Designing a nanobody against an HTH domain-containing protein

The target is an HTH domain-containing protein from Eubacteriales.

Target sequence: MTICRWFWMWQTADELLAGVEHTETKAEQAEKLILDLLADGKQMLSADIDKAAAQRGISARTVRTAKQSLGNKLISERSGTQWLLSLKTE

Starting nanobody, numbered sequentially along the chain: QVQLVESGGGLVQPGGRLRLSCAASGFDFDDYDMQWYRQSPGTERELVAAIGLDLDPTDYGDSVKGRFTISRDNAKTTVYLEMNSLKPEDTATYYCSAVTAGEDYWGRGTQVTVSS

Folding the sequences together gives this model.
């Protein structure tokens, strides 16, 4: 059989014909959300970020993956028994 | 069934070192912030060290900063407290704690005694 299969990591054949556009994953949506929420030097409770993501249909596990992907762009500081998240200043 | 089992305590001379371990079971360790508290007779419990979930951030009580180090190993479901340059005032029962929103779990404690 000589027919090449399109990789499912890429969208359908229709999407490939439409050029380089690709559908955002939930993890990419979570990264954008975190960056938007923490814009302009804001701090938020890590739990409040999870809540905002859940309102958009993004699971807590996906948000954790996004935080790890953002990595050293994030700062986490303790407040009482909870942790506050912010963007690193550069 | 949730268990937090501390170990590694004992008697040590001033300036000595100890490494405490807290083995956790019965819950999803990756979803909990971990902490060490201590208490001496006649005093209230005080925070020694905390380690969070997101990027493993750490926080320490002022009296132990620079001497104690908290770490966690999620694969072994264990949190550690490395204690260096121990002083008599570090003598206490040390408790491991696991915290999430609305719930906290505590171990039974391990005794650390620093005396000549």
């Amino acid at each position: 059989m000589t027919i090449c299969r399109w990789f499912w990591m890429w969208q359908t054949a229709d999407e490939l014909l439409a050029g380089v556009e690709h559908t955002e994953t939930k993890a990419e949506q979570a990264e954008k959300l975190i960056l938007d929420l923490l814009a302009d030097g804001k701090q938020m409770l890590s739990a409040d970020i999870d809540k905002a993501a859940a309102q958009r249909g993004i699971s807590a596990r996906t948000v954790r993956t996004a935080k790890q992907s953002l990595g050293n762009k994030l700062i986490s500081e303790r407040s009482g028994t909870q942790w506050l998240l912010s963007l690193k200043t550069e | 069934q949730v268990q937090l089992v501390e170990s590694g305590g004992g008697l040590v001379q001033p300036g000595g070192r100890l490494r405490l371990s807290c083995a956790a079971s019965g819950f999803d360790f990756d979803d909990y912030d971990m902490q060490w508290y201590r208490q001496s007779p006649g005093t209230e419990r005080e925070l020694v060290a905390a380690i969070g979930l997101d990027l493993d951030p750490t926080d320490y009580g002022d009296s132990v900063k620079g001497r104690f180090t908290i770490s966690r190993d999620n694969a072994k479901t264990t949190v550690y407290l490395e204690m260096n340059s121990l002083k008599p005032e570090d003598t206490a029962t040390y408790y491991c704690s696991a915290v999430t929103a609305g719930e906290d779990y505590w171990g039974r404690g391990t005794q650390v005694t620093v005396s000549s």

All structures and binding outcomes here are computed predictions, not measurements.

1. Problem: Is predicted binding better after changing the binder's threonine 100 to aspartate? Solution: Not better; it is about the same, and the starting design remains the running best. Thr100, in CDR3, has no stable contact with the target, so there may be little to lose. The Asp100 variant cannot be placed reliably, leaving its contacts unknown.

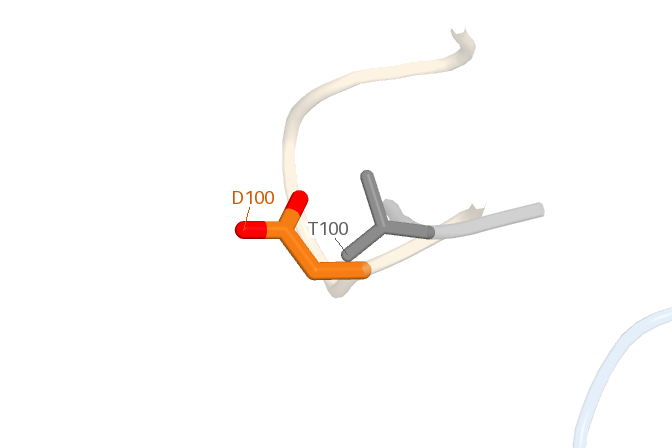
Threonine 100 to aspartate, with the old side chain gray and the new one orange; target residues, blue in close-ups, are too distant to appear here. In every panel, a dashed line is a polar contact in that particular model; the description keeps to bonds found in a majority of the models.

2. Problem: How would changing leucine 55 to asparagine, in CDR2, affect the interaction? Solution: It is predicted to weaken it. Leu55 rests against the target's Gly71 and Leu74, whereas the variant's binding position is uncertain. A polar amide is probably a poor substitute for leucine on this nonpolar patch.

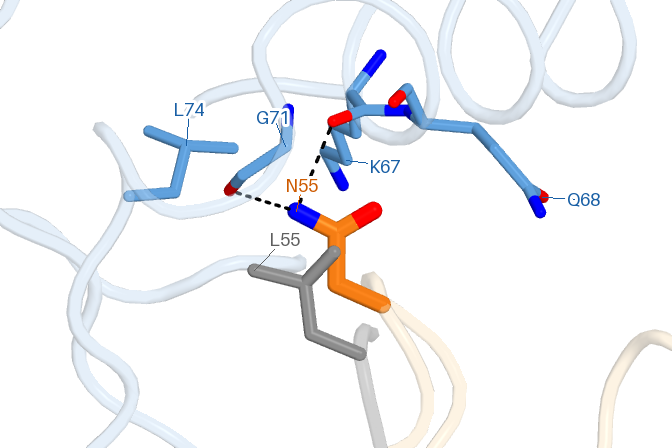
Leucine 55 to asparagine, with target Lys67, Gln68, Gly71 and Leu74.

3. Problem: Would dropping the CDR2 replacement proline 57 to leucine mean missing a better binder? Solution: No, drop it; predicted binding declines. Pro57 lies against the target's Ser76 and Trp83, and no dependable arrangement emerges with leucine. The compact proline ring may both fit that surface and hold the loop in shape.

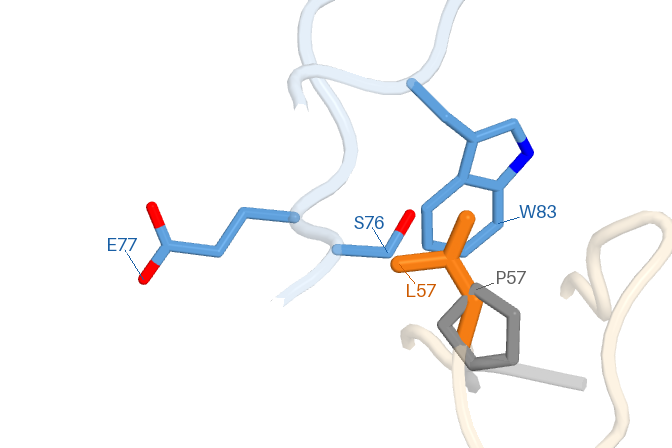
Proline 57 to leucine, laid onto the earlier design's pose, with target Ser76, Glu77 and Trp83.

4. Problem: Consider the binder's proline 57 to tryptophan. Does it raise, lower or preserve binding? Solution: It lowers predicted binding, so Pro57 stays. An aromatic ring could in principle stack on the target's Trp83, but this variant also lacks a reliable placement. Extra nonpolar bulk apparently cannot replace proline's fit against target Ser76 and Trp83.

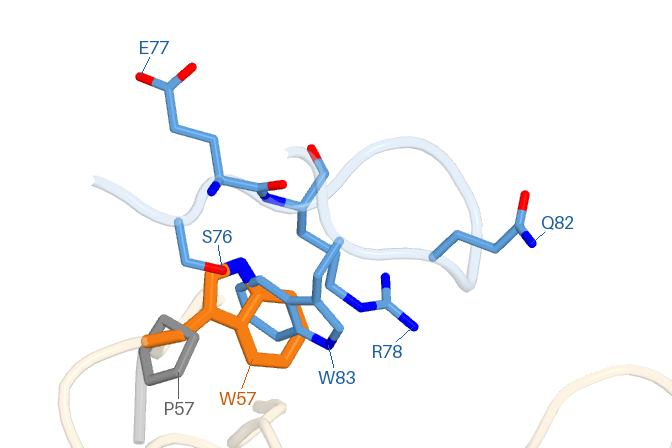
Proline 57 to tryptophan, laid onto the earlier design's pose, with target Ser76, Glu77, Arg78, Gln82 and Trp83.

5. Problem: Is predicted binding better after changing leucine 53 to lysine in CDR2? Solution: Yes, far better, and this variant becomes the running best. Leu53 makes no lasting contact, while Lys53 forms a hydrogen bond to the target's Ser46 and a salt bridge with its Asp50. These gains seem to outweigh the cost of bringing a positive charge near target Lys67.

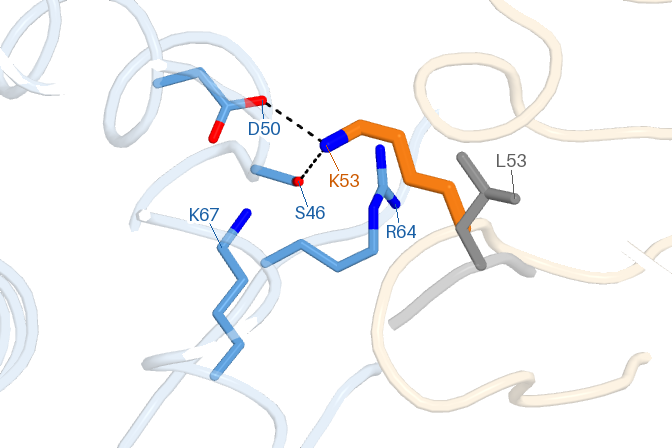
Leucine 53 to lysine, with target Ser46, Asp50, Arg64 and Lys67.

6. Problem: How would changing valine 99 to serine, in CDR3, affect the interaction? Solution: It is predicted to strengthen it, and Ser99 joins the running best. Val99 only grazes the target's Thr81, and the smaller, polar serine has no consistent contact in this model. The binder's Gln35 also loses its hydrogen bond to target Arg78. These contacts do not explain the gain.

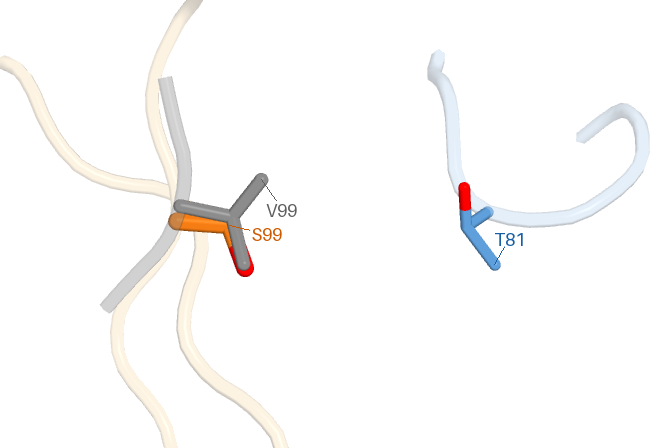
Valine 99 to serine, with target Thr81.

7. Problem: Would dropping the CDR2 replacement glycine 52 to glutamate mean missing a better binder? Solution: No, this variant is predicted to bind about the same, and the running best stands. Glu52 settles against the target's Trp83, which glycine hardly reaches. Binder Asp30 trades packing on target Arg64 for a backbone hydrogen bond, and binder Asp54 comes to rest against that arginine. However, Asp54 also nears the like charge of target Asp50, and both it and binder Lys53 lose their hydrogen bonds to target Ser46. The gains and losses may cancel.

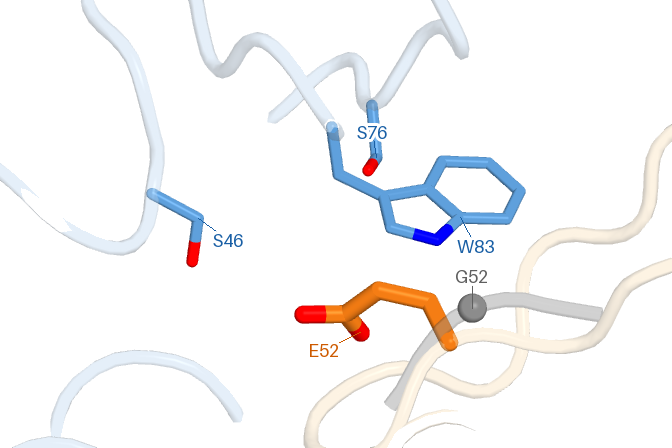
Glycine 52 to glutamate, with target Ser46, Ser76 and Trp83.

8. Problem: Consider the binder's leucine 55 to phenylalanine. Does it raise, lower or preserve binding? Solution: It lowers predicted binding. Phe55 keeps the packing against target Gly71 and Leu74 and extends it to Lys67, so the contacts alone do not account for the decline. Perhaps a flat, rigid ring fits the patch less well than branched leucine.

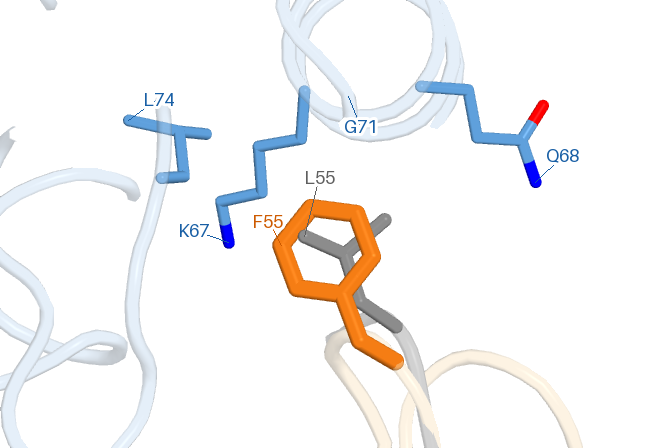
Leucine 55 to phenylalanine, with target Lys67, Gln68, Gly71 and Leu74.

9. Problem: Is predicted binding better after changing the binder's leucine 55 to alanine? Solution: No, it is worse. Ala55 gives up the contacts with target Gly71 and Leu74 and finds no stable substitute. Its methyl group is nonpolar but probably too short to reach the patch.

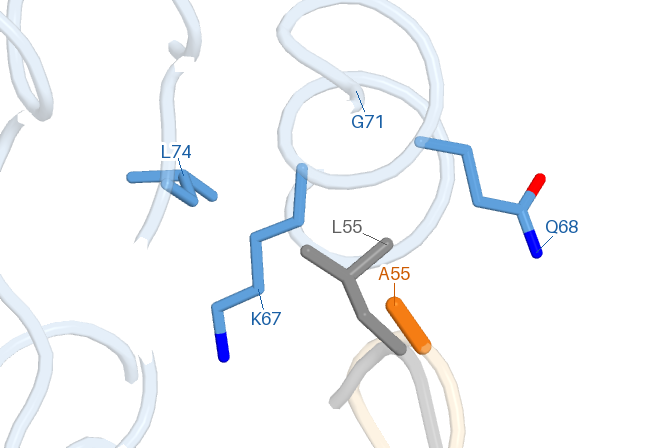
Leucine 55 to alanine, with target Lys67, Gln68, Gly71 and Leu74.

10. Problem: How would changing threonine 58 to tyrosine, in CDR2, affect the interaction? Solution: It is predicted to weaken it greatly. Thr58 just brushes the target's Trp83, and the tyrosine variant yields no trustworthy complex. A large ring might disturb the neighbouring binder residues Pro57 and Asp59, both of which touch the target, but there are no reliable contacts to confirm this.

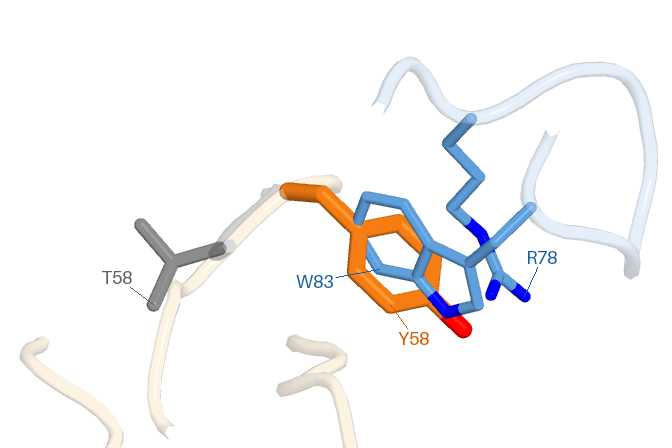
Threonine 58 to tyrosine, laid onto the earlier design's pose, with target Arg78 and Trp83.

11. Problem: Would dropping the CDR2 replacement aspartate 59 to glutamate mean missing a better binder? Solution: No, predicted binding is about the same, and Asp59 stays. Either side chain lies against the target's Arg78. The negative charge is conserved, and the long, flexible arginine can probably accommodate the extra methylene group.

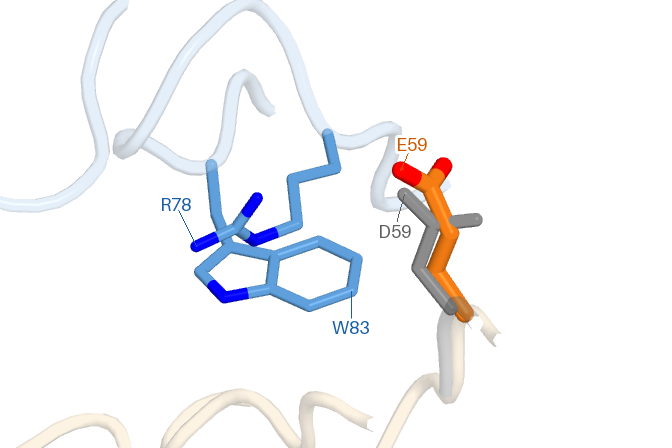
Aspartate 59 to glutamate, with target Arg78 and Trp83.

12. Problem: Consider the binder's glycine 52 to lysine. Does it raise, lower or preserve binding? Solution: It sharply lowers predicted binding. Gly52 lightly touches the target's Trp83, while the lysine variant cannot be positioned with confidence. Since glutamate is tolerated here, size alone is an unlikely cause. A positive charge may be unwelcome next to binder Lys53 and in the vicinity of target Arg78.

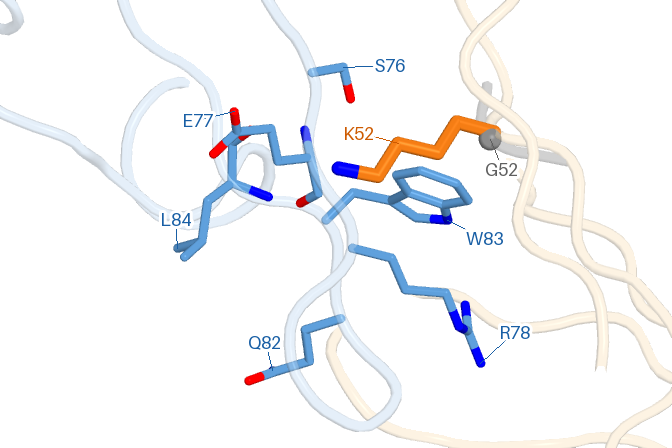
Glycine 52 to lysine, laid onto the earlier design's pose, with target residues including Ser76, Glu77, Arg78 and Trp83.

13. Problem: Is predicted binding better after changing the binder's leucine 55 to tyrosine? Solution: No, it is far worse. Tyr55 leans on the target's Gln68 instead of its Gly71 and Leu74, and binder Lys53 loses its hydrogen bond to target Ser46. The hydroxyl-tipped ring seems too long or too polar for the place leucine occupies.

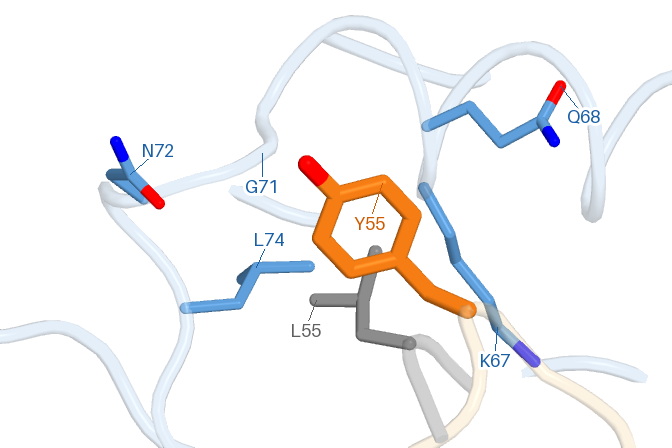
Leucine 55 to tyrosine, with target Lys67, Gln68, Gly71, Asn72 and Leu74.

14. Problem: How would changing the binder's leucine 55 to valine affect the interaction? Solution: It is predicted to weaken it, so Leu55 stays. Val55 loses contact with the target's Leu74 and only skims its Lys67 and Gly71. Valine is branched and nonpolar like leucine but one carbon shorter, which suggests that reach matters as well as chemistry.

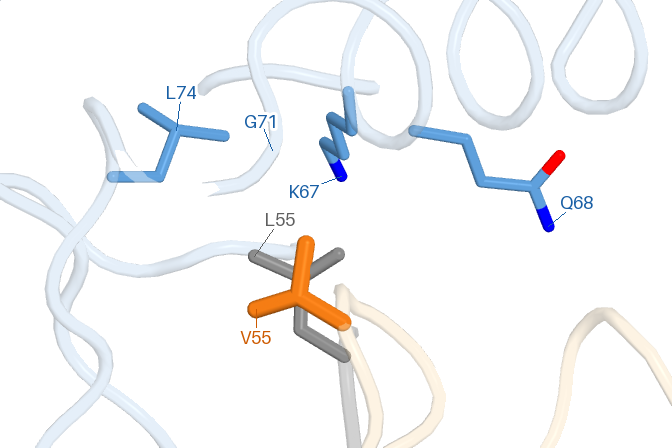
Leucine 55 to valine, with target Lys67, Gln68, Gly71 and Leu74.

15. Problem: Would dropping the CDR2 replacement lysine 53 to aspartate mean missing a better binder? Solution: No, drop it; predicted binding declines. Asp53 loses the hydrogen bond to target Ser46 and the salt bridge with target Asp50, making only a glancing contact with target Arg64. Binder Asp30 also stops packing against that arginine, and binder Leu55 against target Gly71. A short acid likely suits the neighbourhood of Asp50 less well than a long, positive side chain.

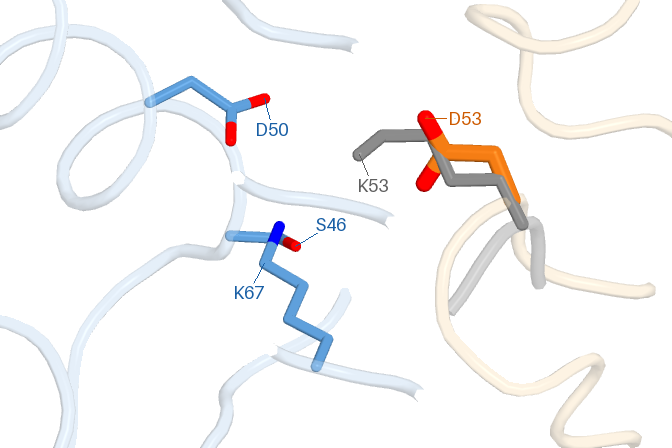
Lysine 53 to aspartate, with target Ser46, Asp50 and Lys67.

16. Problem: Consider aspartate 33 to asparagine, in CDR1. Does it raise, lower or preserve binding? Solution: It raises predicted binding, and Asn33 joins the running best. Asn33 keeps the packing against target Trp83 and adds a hydrogen bond to the backbone of target Thr81, plausibly because an amide can donate a hydrogen where a carboxylate cannot. Binder Gln35 now meets Thr81 too, and binder Asp59 gains a salt bridge with target Arg78. These gains appear to outweigh the costs: binder Asp54 nears the like charge of target Asp50, binder Asp30 and Ala50 lose their packing against target Arg64 and Arg78 respectively, and binder Lys53 loses its hydrogen bond to target Ser46.

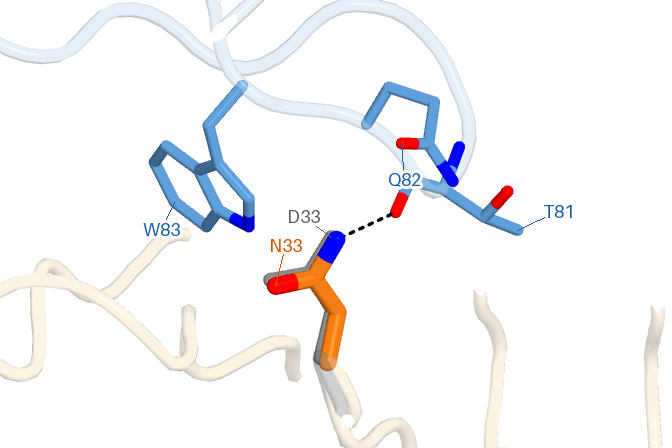
Aspartate 33 to asparagine, with target Thr81, Gln82 and Trp83.

17. Problem: Is predicted binding better after changing the binder's glycine 52 to asparagine? Solution: No, it is far worse. Asn52 makes fuller contact with target Trp83 than glycine does, and binder Asp54 gains packing against target Arg64, but binder Leu55 leaves target Gly71. These shifts do not explain so large a decline. A side chain here may strain the loop, a cost that glutamate's negative charge could offset.

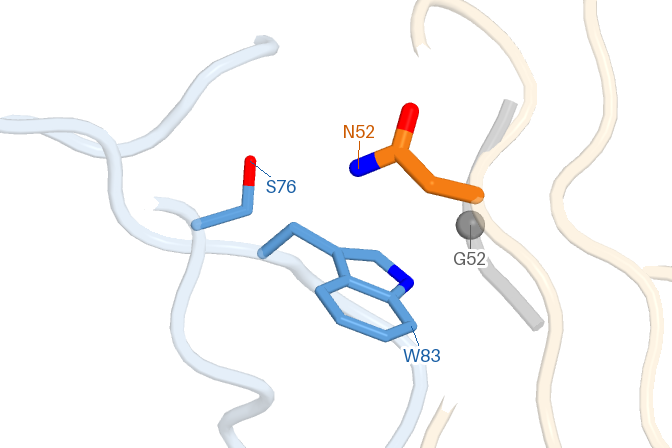
Glycine 52 to asparagine, with target Ser76 and Trp83.

18. Problem: How would changing both glycine 52 to glutamate and aspartate 56 to tyrosine, in CDR2, affect the interaction? Solution: The pair is predicted to strengthen it, and both join the running best. Glu52 rests on target Trp83, which glycine only grazes, and Tyr56 brushes target Gln68, whereas Asp56 has no lasting contact. Target Arg64 gains a backbone hydrogen bond with binder Asp30, plus packing and a salt bridge with binder Asp54. Asp54 loses its hydrogen bond to target Ser46, and binder Leu55 leaves target Gly71. Closer engagement of Arg64 may explain the gain, but neither replacement earns the credit alone: Glu52 is neutral in an earlier design, and Tyr56 is never tested by itself.

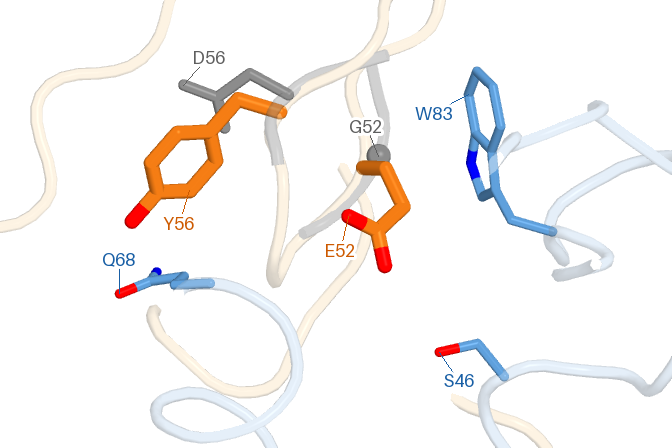
Glycine 52 to glutamate and aspartate 56 to tyrosine, with target Ser46, Gln68 and Trp83.

The best design overall carries Asn33, Glu52, Lys53, Tyr56 and Ser99. It is predicted to bind far better than the starting nanobody, and its interface is modelled with confidence.

Final sequence: QVQLVESGGGLVQPGGRLRLSCAASGFDFDDYNMQWYRQSPGTERELVAAIEKDLYPTDYGDSVKGRFTISRDNAKTTVYLEMNSLKPEDTATYYCSASTAGEDYWGRGTQVTVSS

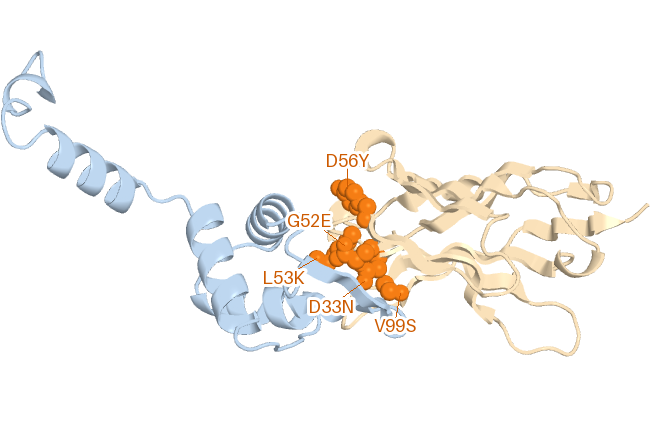
The whole final complex, with the target pale blue, the binder pale orange and the side chains that differ from the start as orange spheres.

The predictions favor an interface carried mainly by CDR2, with complementary charges facing the target's helices. Lysine at binder position 53, paired with target Asp50, gives the largest predicted gain of any step and outperforms both leucine and aspartate. In the final model, binder Asp31 and Asp54 form salt bridges with target Arg64, and Asp54 also pairs with target Lys67.

Along the target's strands and the loop beside them, the predictions favor proline at binder position 57, against target Ser76 and Trp83, and asparagine over aspartate at 33, bonded to the backbone of target Thr81. Either acid serves at binder position 59, beside target Arg78. Serine is preferred to valine at 99 and touches target Thr81 in the final model, though the reason for its benefit is unclear. Binder Glu52 and Tyr56 are favored as a pair.

At binder position 55, the predictions favor leucine's medium-sized, nonpolar side chain against target Leu74 over every shorter, polar or aromatic replacement tried. They also argue against leucine or tryptophan at 57, tyrosine at 58, and lysine or asparagine at 52.